Side chains at the interface of a minibinder and a GIY-YIG protein

The surface this binder covers is a mostly helical patch where a tryptophan and several tyrosines lie among lysines, offering broad aromatic rings with positive charges nearby. It belongs to a bacterial GIY-YIG domain-containing protein, and the 64-residue minibinder meets it with two helices. Every structure and binding outcome here is computed, and nothing has been measured.

Target sequence: MEYFVYYIYSKKLDKFYIGKTNDLRRRLKEHNNGEEKYTQKGAPWLLIGYIEYKNNNEATKSELKLKKAKNPKYVNWYIKTYGKNTI

Starting binder: GMAKIVNNIMNPTVDEAERVLAAFKKAGMKNSKGAKKATETFLTMFEALIDLIQVLEEEERAAQ

Folding the sequences together gives this model.
């Protein structure tokens, strides 16, 4: 089973959000349909990038690391280095 | 505060790391030992900066 740590951006709020999912397409749709309380006010969300993992523990470690960093430039660098940037 | 000063250094530090890795890529050395070591070095350095920021934030909060 694949796990995704992803990085999305709201132009409306000028804010970033980091999450983890096993179904990236469904999760992006949920954020953009306003189905998540934390992110609903920021729709539409743009996918900046993601990292794919085969191990949930590794995905969780990376999600927490990026959330704790609270630094968009570092997060973008990390995803560019270990994952895929979509913009 | 001190945490904010260190955090402000983070952005230009990431920019310079990107420039170094781009130079490896332009030289066709993206997968070289040097490029891989540089990547690991930058990651270790950024994690250390993040840890420092968190320590400084904790100290500032405790002093309030």
């Amino acid at each position: 089973m694949e796990y995704f740590v992803y990085y999305i951006y709201s132009k409306k709020l000028d804010k970033f959000y980091i999450g983890k999912t096993n179904d990236l397409r469904r999760r992006l749709k949920e954020h953009n349909n306003g189905e998540e309380k934390y992110t609903q006010k920021g729709a539409p969300w743009l996918l900046i990038g993601y990292i794919e993992y085969k191990n949930n523990n590794e995905a969780t470690k990376s999600e927490l690391k990026l959330k704790k960093a609270k630094n968009p430039k570092y997060v973008n660098w990390y995803i560019k280095t270990y994952g895929k940037n979509t913009i | 505060g001190m945490a904010k000063i260190v955090n402000n250094i983070m952005n230009p530090t990431v920019d310079e790391a990107e420039r170094v890795l781009a130079a490896f890529k332009k030289a066709g050395m993206k997968n070289s030992k040097g490029a891989k070591k540089a990547t690991e070095t930058f990651l270790t350095m950024f994690e250390a900066l993040i840890d420092l920021i968190q320590v400084l934030e904790e100290e500032e909060r405790a002093a309030q």

Each mutant is built from and compared with the current lead, initially the starting binder. Substitutions are always in the binder, and every residue numbered 65 or higher belongs to the target.

The first mutant combines p.Val14Ile, p.Glu40Leu and p.Phe46Leu. Val14, on the binder's first helix, rests against the target's Lys73, Tyr74 and Trp77. On the second helix, Glu40 grazes Tyr82 and Phe46 lies against Tyr74 and Trp77. In this variant, predicted binding is far weaker than in the current lead. No reliable bound arrangement emerges. Reshaping two side chains beside the same rings may spoil the fit, but their effects cannot be separated.

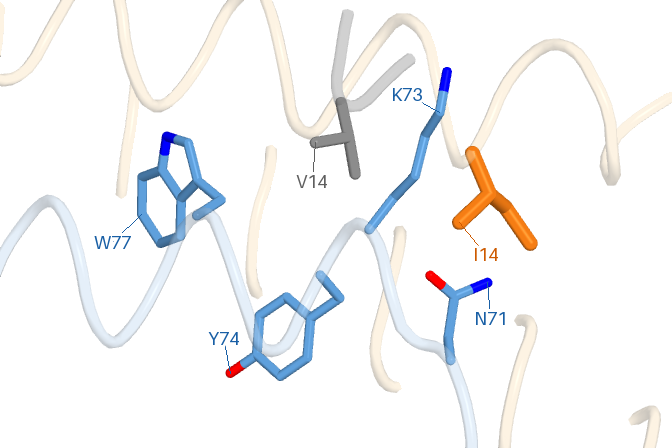
The p.Val14Ile substitution overlaid on the lead's pose, with the old side chain gray, the new one orange, and target Asn71, Lys73, Tyr74 and Trp77 blue. The close-ups each come from a single predicted structure, whose polar contacts are dashed; the text follows the consensus of the predictions, so the two can differ.

Next come p.Asp15Glu, p.Glu18Gly and p.Ile50Tyr. Asp15 forms a salt bridge with target Lys73, Glu18 pairs with Lys80 while leaning on Trp77, and Ile50 covers Ala69 and Tyr74. For this mutant, we'd expect binding to be much weaker than the lead's. Its placement is uncertain. Glycine removes a side chain and tends to destabilize helices, while tyrosine may be too bulky at position 50.

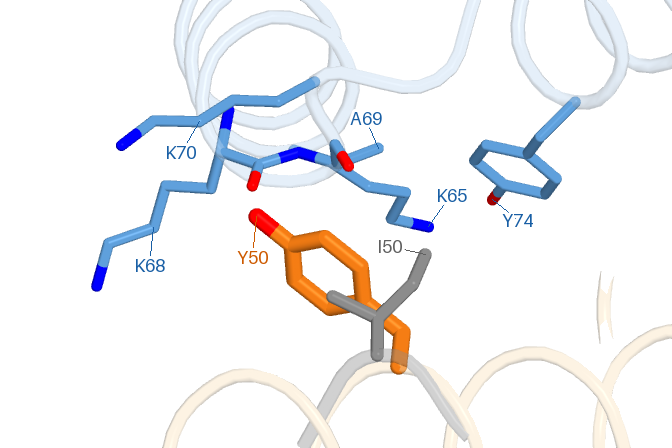
The p.Ile50Tyr substitution on the lead's pose, near target Lys68, Ala69 and Tyr74.

On its own, p.Phe46Met replaces the ring facing target Tyr74 and Trp77 with a flexible, sulfur-containing chain. With it present, the binder's hold is predicted to loosen. The complex cannot be modelled with confidence, though losing ring-to-ring packing is a plausible cost in this particular sequence.

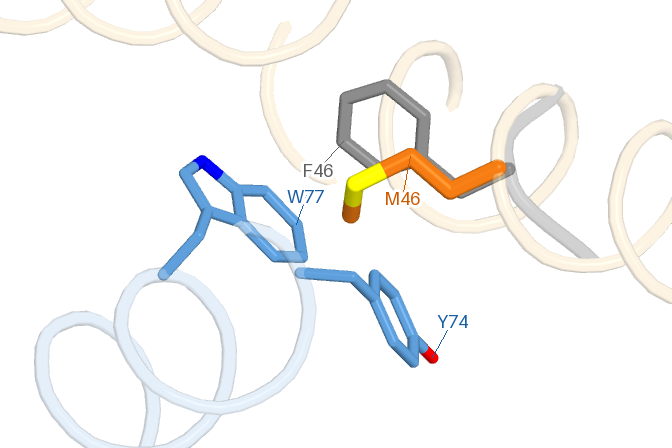
The p.Phe46Met substitution on the lead's pose, beside target Tyr74 and Trp77.

Another mutant carries p.Glu18Leu, p.Phe42Ile and p.Glu47Tyr. Glu18 and Phe42 both touch target Trp77, and the two glutamates pair with Lys80 and Lys65, respectively. The thing to know about this trio is that it greatly weakens the computed interaction. There is no dependable structure to inspect, but removing two acids opposite lysines probably sacrifices useful attraction.

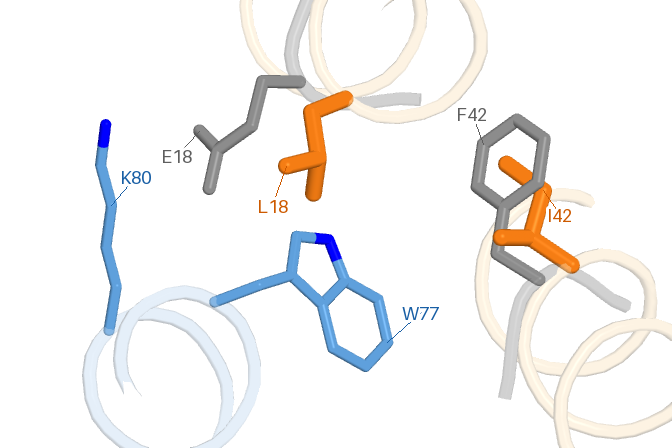
The p.Glu18Leu and p.Phe42Ile substitutions on the lead's pose, with target Trp77 and Lys80.

Now take p.Asn11Ile, p.Phe42Ile and p.Leu43Asn. Asn11 hydrogen-bonds to target Asn71 and touches Lys73, Phe42 meets Trp77, and Leu43 nestles among Tyr74, Trp77, Tyr78 and Tyr82. When you put these into the binder, predicted affinity falls. The binding geometry is unresolved. The set removes a hydrogen-bonding group and puts a polar amide among aromatic rings, and either could hurt.

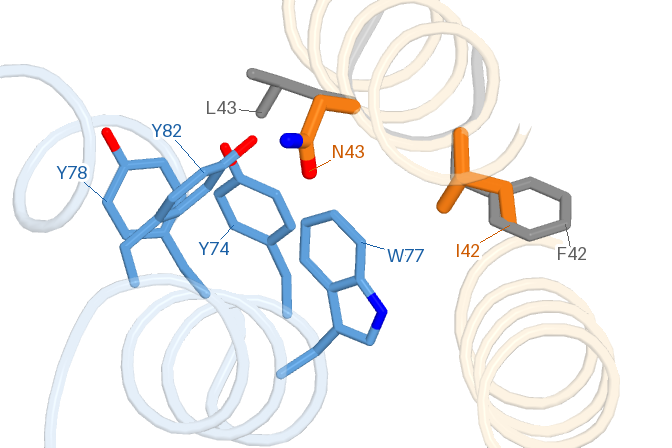
The p.Leu43Asn and p.Phe42Ile substitutions on the lead's pose, among target Tyr74, Trp77, Tyr78 and Tyr82.

The pair p.Glu40Met and p.Glu47Ile makes two acidic positions hydrophobic. Glu40 only brushes target Tyr82, whereas Glu47 has its salt bridge to Lys65. Here's what the pair does: it sharply lowers predicted affinity. No convincing complex forms in the prediction. The lost charge pairing is the likelier cause, although this mutant does not isolate it.

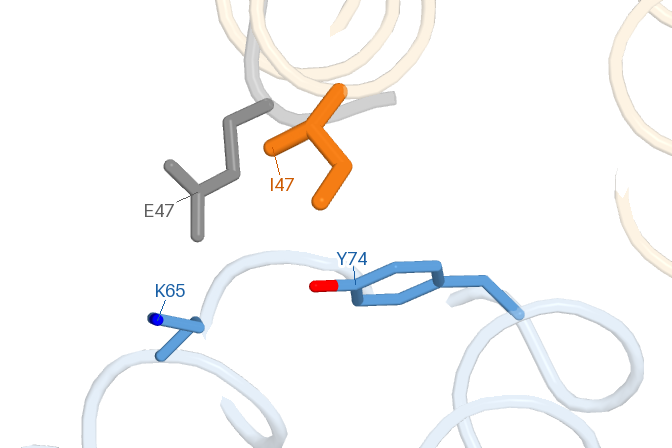
The p.Glu47Ile substitution on the lead's pose, near target Lys65 and Tyr74.

Back on the first helix, p.Met10Leu changes a residue that lies against target Tyr74. In this variant, modelled binding is about as strong as in the current lead, which stays in place. Leu10 just reaches Asn71, and the binder's Phe42 comes away from Trp77, suggesting that neither original contact is essential.

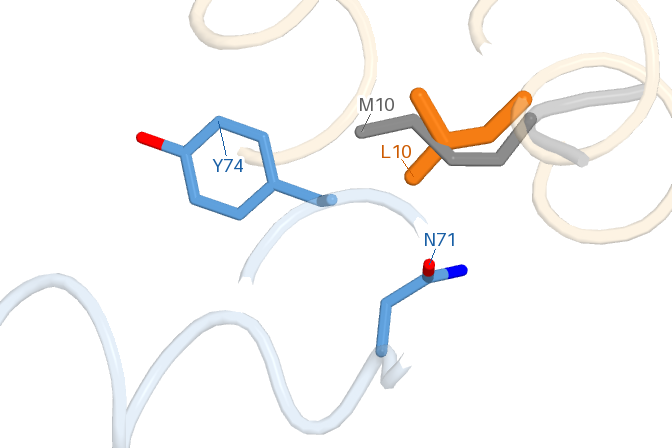
The p.Met10Leu substitution with target Asn71 and Tyr74.

The next mutant joins p.Met10Leu and p.Phe46Met with p.Glu47Asp. Met10 and Phe46 share target Tyr74, Phe46 also meets Trp77, and Glu47 pairs with Lys65. We'd expect this combination to bind more strongly, and it becomes the current lead, with all three substitutions carried forward.

Leu10 now sits against Asn71, Met46 touches both Tyr74 and Trp77, and Asp47 keeps the salt bridge while adding a hydrogen bond to Tyr74. Elsewhere in the binder, Ala17 meets Trp77 as Leu21 and Phe42 withdraw, and Gln54 hydrogen-bonds to the backbone of Lys68. Since the other two substitutions are neutral or harmful alone, the shorter acid is the likely contributor, perhaps by letting the helix settle differently.

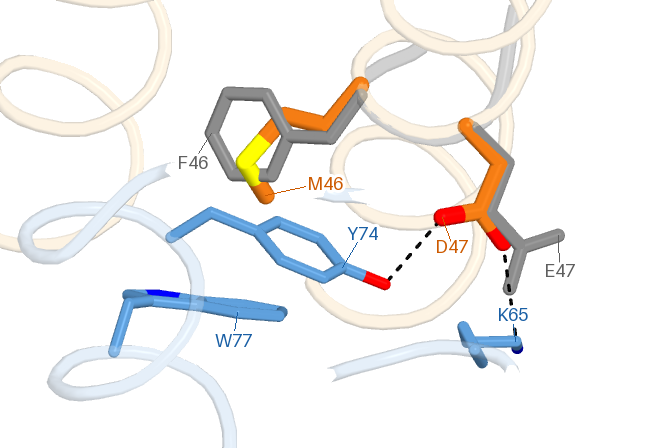
The p.Phe46Met and p.Glu47Asp substitutions with target Lys65, Tyr74 and Trp77.

With p.Ile50Met, the branched side chain over target Ala69 and Tyr74 becomes longer and unbranched. The binder's hold is predicted to loosen considerably. Met50 touches the same partners and Leu21 returns to Trp77, but Gln54 loses its bond to the Lys68 backbone. This hints at a shifted fit, though the contacts hardly explain so large a drop.

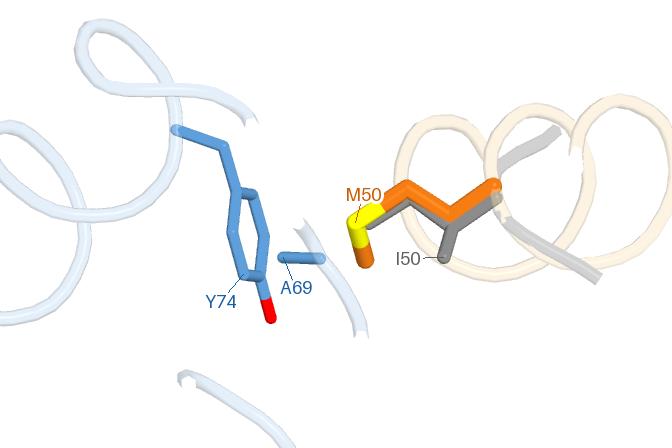
The p.Ile50Met substitution with target Ala69 and Tyr74.

Two second-helix positions change in p.Leu43Asn and p.Ile50Leu. Leu43 occupies the target's aromatic cluster, and Ile50 covers Ala69 and Tyr74. Together, these substitutions weaken the predicted interaction. Asn43 keeps Trp77 and Tyr82, even hydrogen-bonding to the latter, but gives up Tyr74 and Tyr78. Leu50 retains both partners, while Gln54 loses its backbone bond. The new polar contact may be poor compensation for the hydrophobic coverage lost.

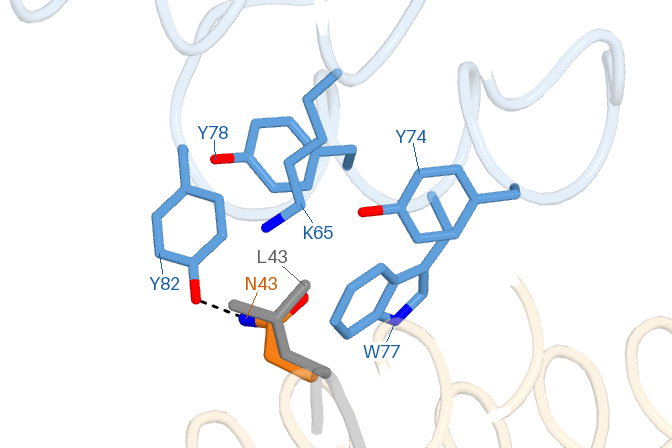
The p.Leu43Asn substitution among target Tyr74, Trp77, Tyr78 and Tyr82.

Consider p.Val14Tyr, p.Thr39Ile and p.Gln54Asp. Val14 fits against target Lys73, Tyr74 and Trp77, Thr39 touches Trp77, and Gln54 lies along Lys68 and bonds to its backbone. When you make these changes, computed affinity falls steeply. Tyr14 keeps the same neighbours, Ile39 adds Lys80 and Thr81, and Phe42 regains Trp77, but Asp54 scarcely reaches Lys68. Crowding at position 14 or the lost grip on Lys68 could outweigh the added contacts.

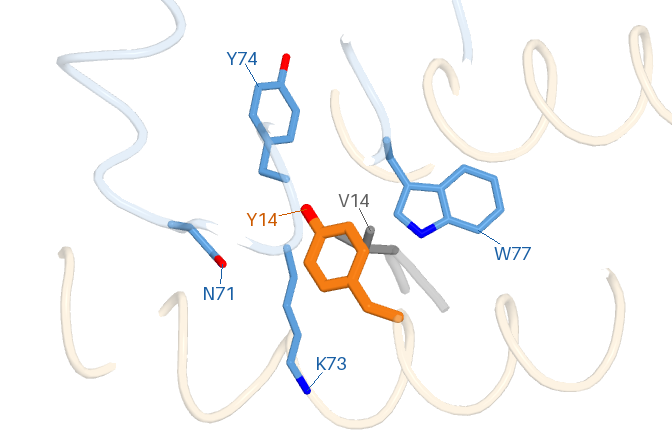
The p.Val14Tyr substitution with target Asn71, Lys73, Tyr74 and Trp77.

Another combination is p.Leu21Val, p.Leu43Phe and p.Asp47Pro. Leu21 skims target Thr81, Leu43 sits among the rings, and Asp47 links Lys65 and Tyr74. Here's what the set does: it lowers expected affinity by a wide margin. The binder can no longer be placed reliably. Proline is a natural suspect because it removes the acid and disrupts helical hydrogen bonding, though phenylalanine could also crowd its site.

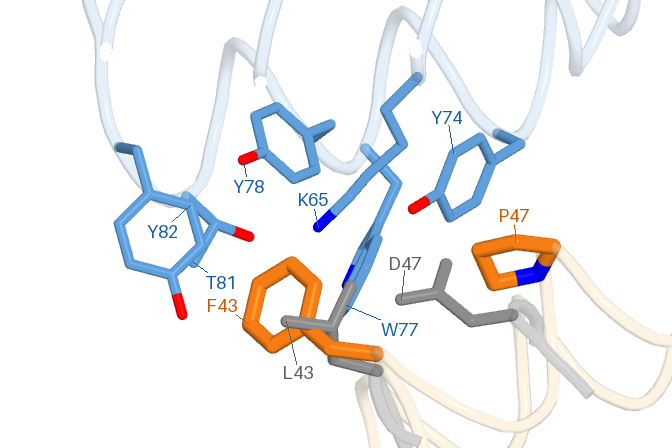
The p.Leu43Phe and p.Asp47Pro substitutions near target Lys65, Tyr74, Trp77, Tyr78 and Tyr82.

The reversion p.Asp47Glu lengthens the acid that engages target Lys65 and Tyr74 by one carbon. In this variant, predicted binding is far weaker than in the current lead, and no well-defined complex results. Because the charge is unchanged, reach and geometry probably matter here. Alongside Leu10 and Met46, aspartate seems to position its carboxylate to serve both partners.

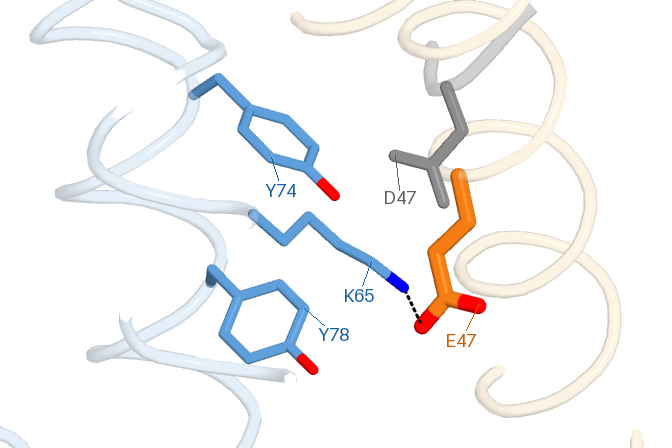
The p.Asp47Glu substitution with target Lys65, Tyr74 and Tyr78.

The substitution p.Pro12Glu alters a first-helix residue that has no consistent contact with the target. For this mutant, we'd expect stronger binding, and it becomes the current lead. Glu12 makes no lasting contact either, and Gln54 loses its bond to the Lys68 backbone, so the contacts do not explain the gain. Removing proline may steady the helix, or extra negative charge may suit the lysine-rich surface.

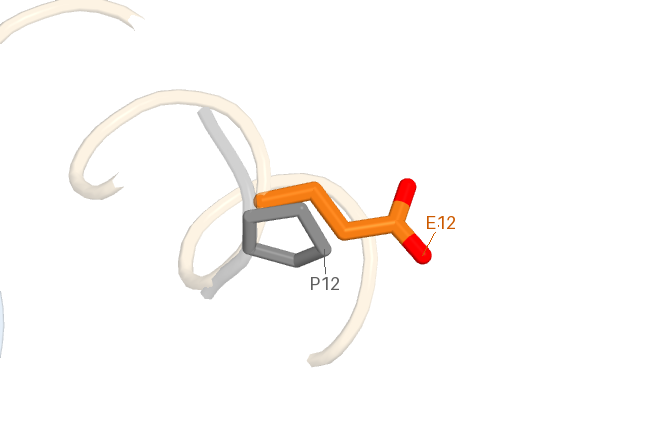
The p.Pro12Glu substitution, with no target residue near enough to draw.

Next, p.Leu21Gln and p.Gln54Trp change one position on each helix. In the current lead, Leu21 makes only glancing contact with target Trp77, while Gln54 touches and hydrogen-bonds to Lys68. With both present, the binder's hold is predicted to tighten, and the pair is carried forward. Gln21 rests on Trp77 and hydrogen-bonds to it and to Thr81. Trp54 bonds to the Lys68 backbone and lies against Lys68 and Lys70, whose long carbon chains can suit a broad ring. Either substitution, or both, could supply the gain.

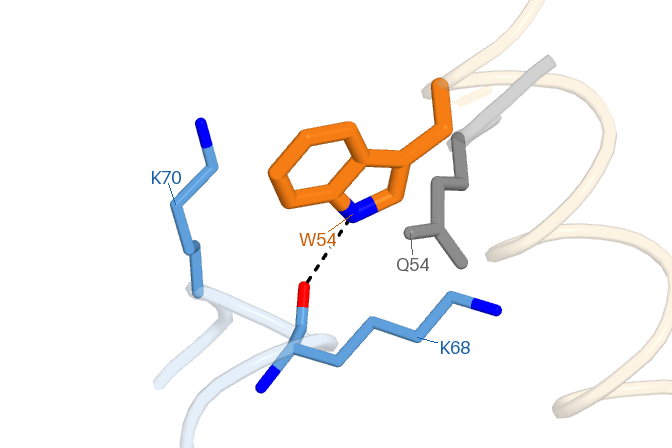
The p.Gln54Trp substitution with target Lys68 and Lys70.

With p.Asp47Tyr, an uncharged ring replaces the acid bridging target Lys65 and Tyr74. The thing to know about this change is that it weakens the modelled interaction. Tyr47 leans on Lys65 but makes neither polar link, while Leu43 loses Tyr74 and Trp54 loses Lys70. Packing alone apparently cannot replace a well-placed carboxylate.

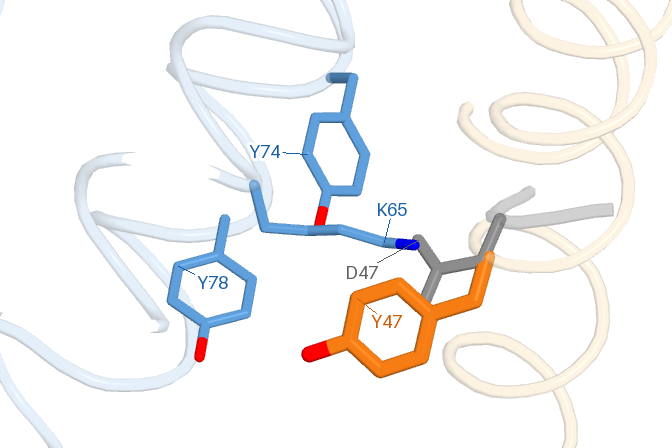
The p.Asp47Tyr substitution with target Lys65, Tyr74 and Tyr78.

The pair p.Val14Ser and p.Ile50Val trims two side chains. Val14 now touches target Lys73 and Trp77, and Ile50 meets Lys68, Ala69 and Tyr74. When you put both into the binder, predicted affinity falls. Val50 keeps its partners, but Ser14 retains only Lys73. Glu18 also leaves Trp77 and Leu43 leaves Tyr82, while Asp15 settles against Lys73. Thinner coverage of the target's rings is a likely cause, though neither substitution is tested alone.

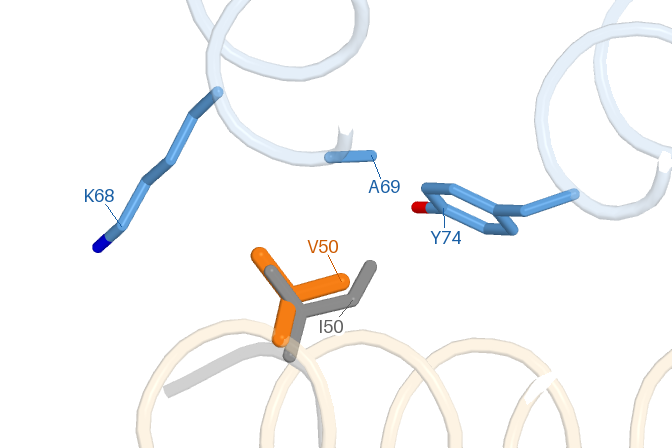
The p.Ile50Val substitution with target Lys68, Ala69 and Tyr74.

The best design overall carries p.Met10Leu, p.Pro12Glu, p.Leu21Gln, p.Phe46Met, p.Glu47Asp and p.Gln54Trp. It is predicted to bind far better than the starting binder, with a confidently modelled interface.

Its sequence: GMAKIVNNILNETVDEAERVQAAFKKAGMKNSKGAKKATETFLTMMDALIDLIWVLEEEERAAQ

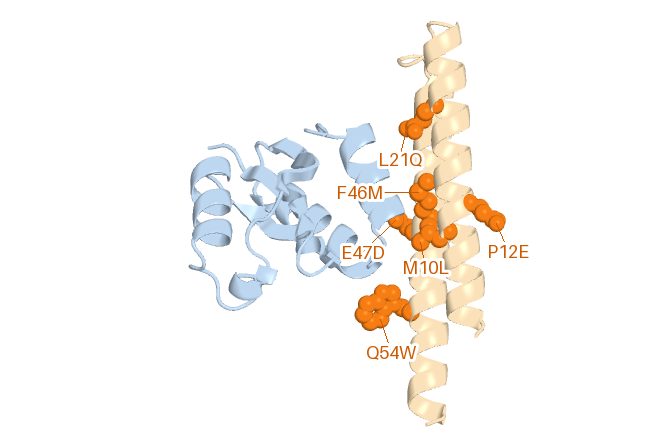
The whole complex, with the target pale blue, the binder pale orange and side chains that differ from the start as orange spheres.

Against this target, the predictions favor moderately sized hydrophobic side chains around Tyr74 and Trp77. The binder supplies Val14, Leu43, Met46 and Ile50, with methionine favored only in the company of Asp47. Every mutant that replaces Val14, Leu43 or Ile50 fares worse, though only position 50 is tested alone. The clearest polar preference is for a short acid at position 47, reaching both Lys65 and Tyr74.

Around that core, the favored design pairs its Asp15, Asp51 and Glu57 with target Lys73, Lys68 and Lys70, respectively, and offers hydrogen bonds from Asn7 and Asn11 to Asn71. Gln21 and Trp54 are favored as a pair, and glutamate is preferred to proline at position 12. The predictions argue against lengthening or removing the acid at 47, putting small polar residues in the hydrophobic core, or assuming that a larger side chain helps because it touches more of the target.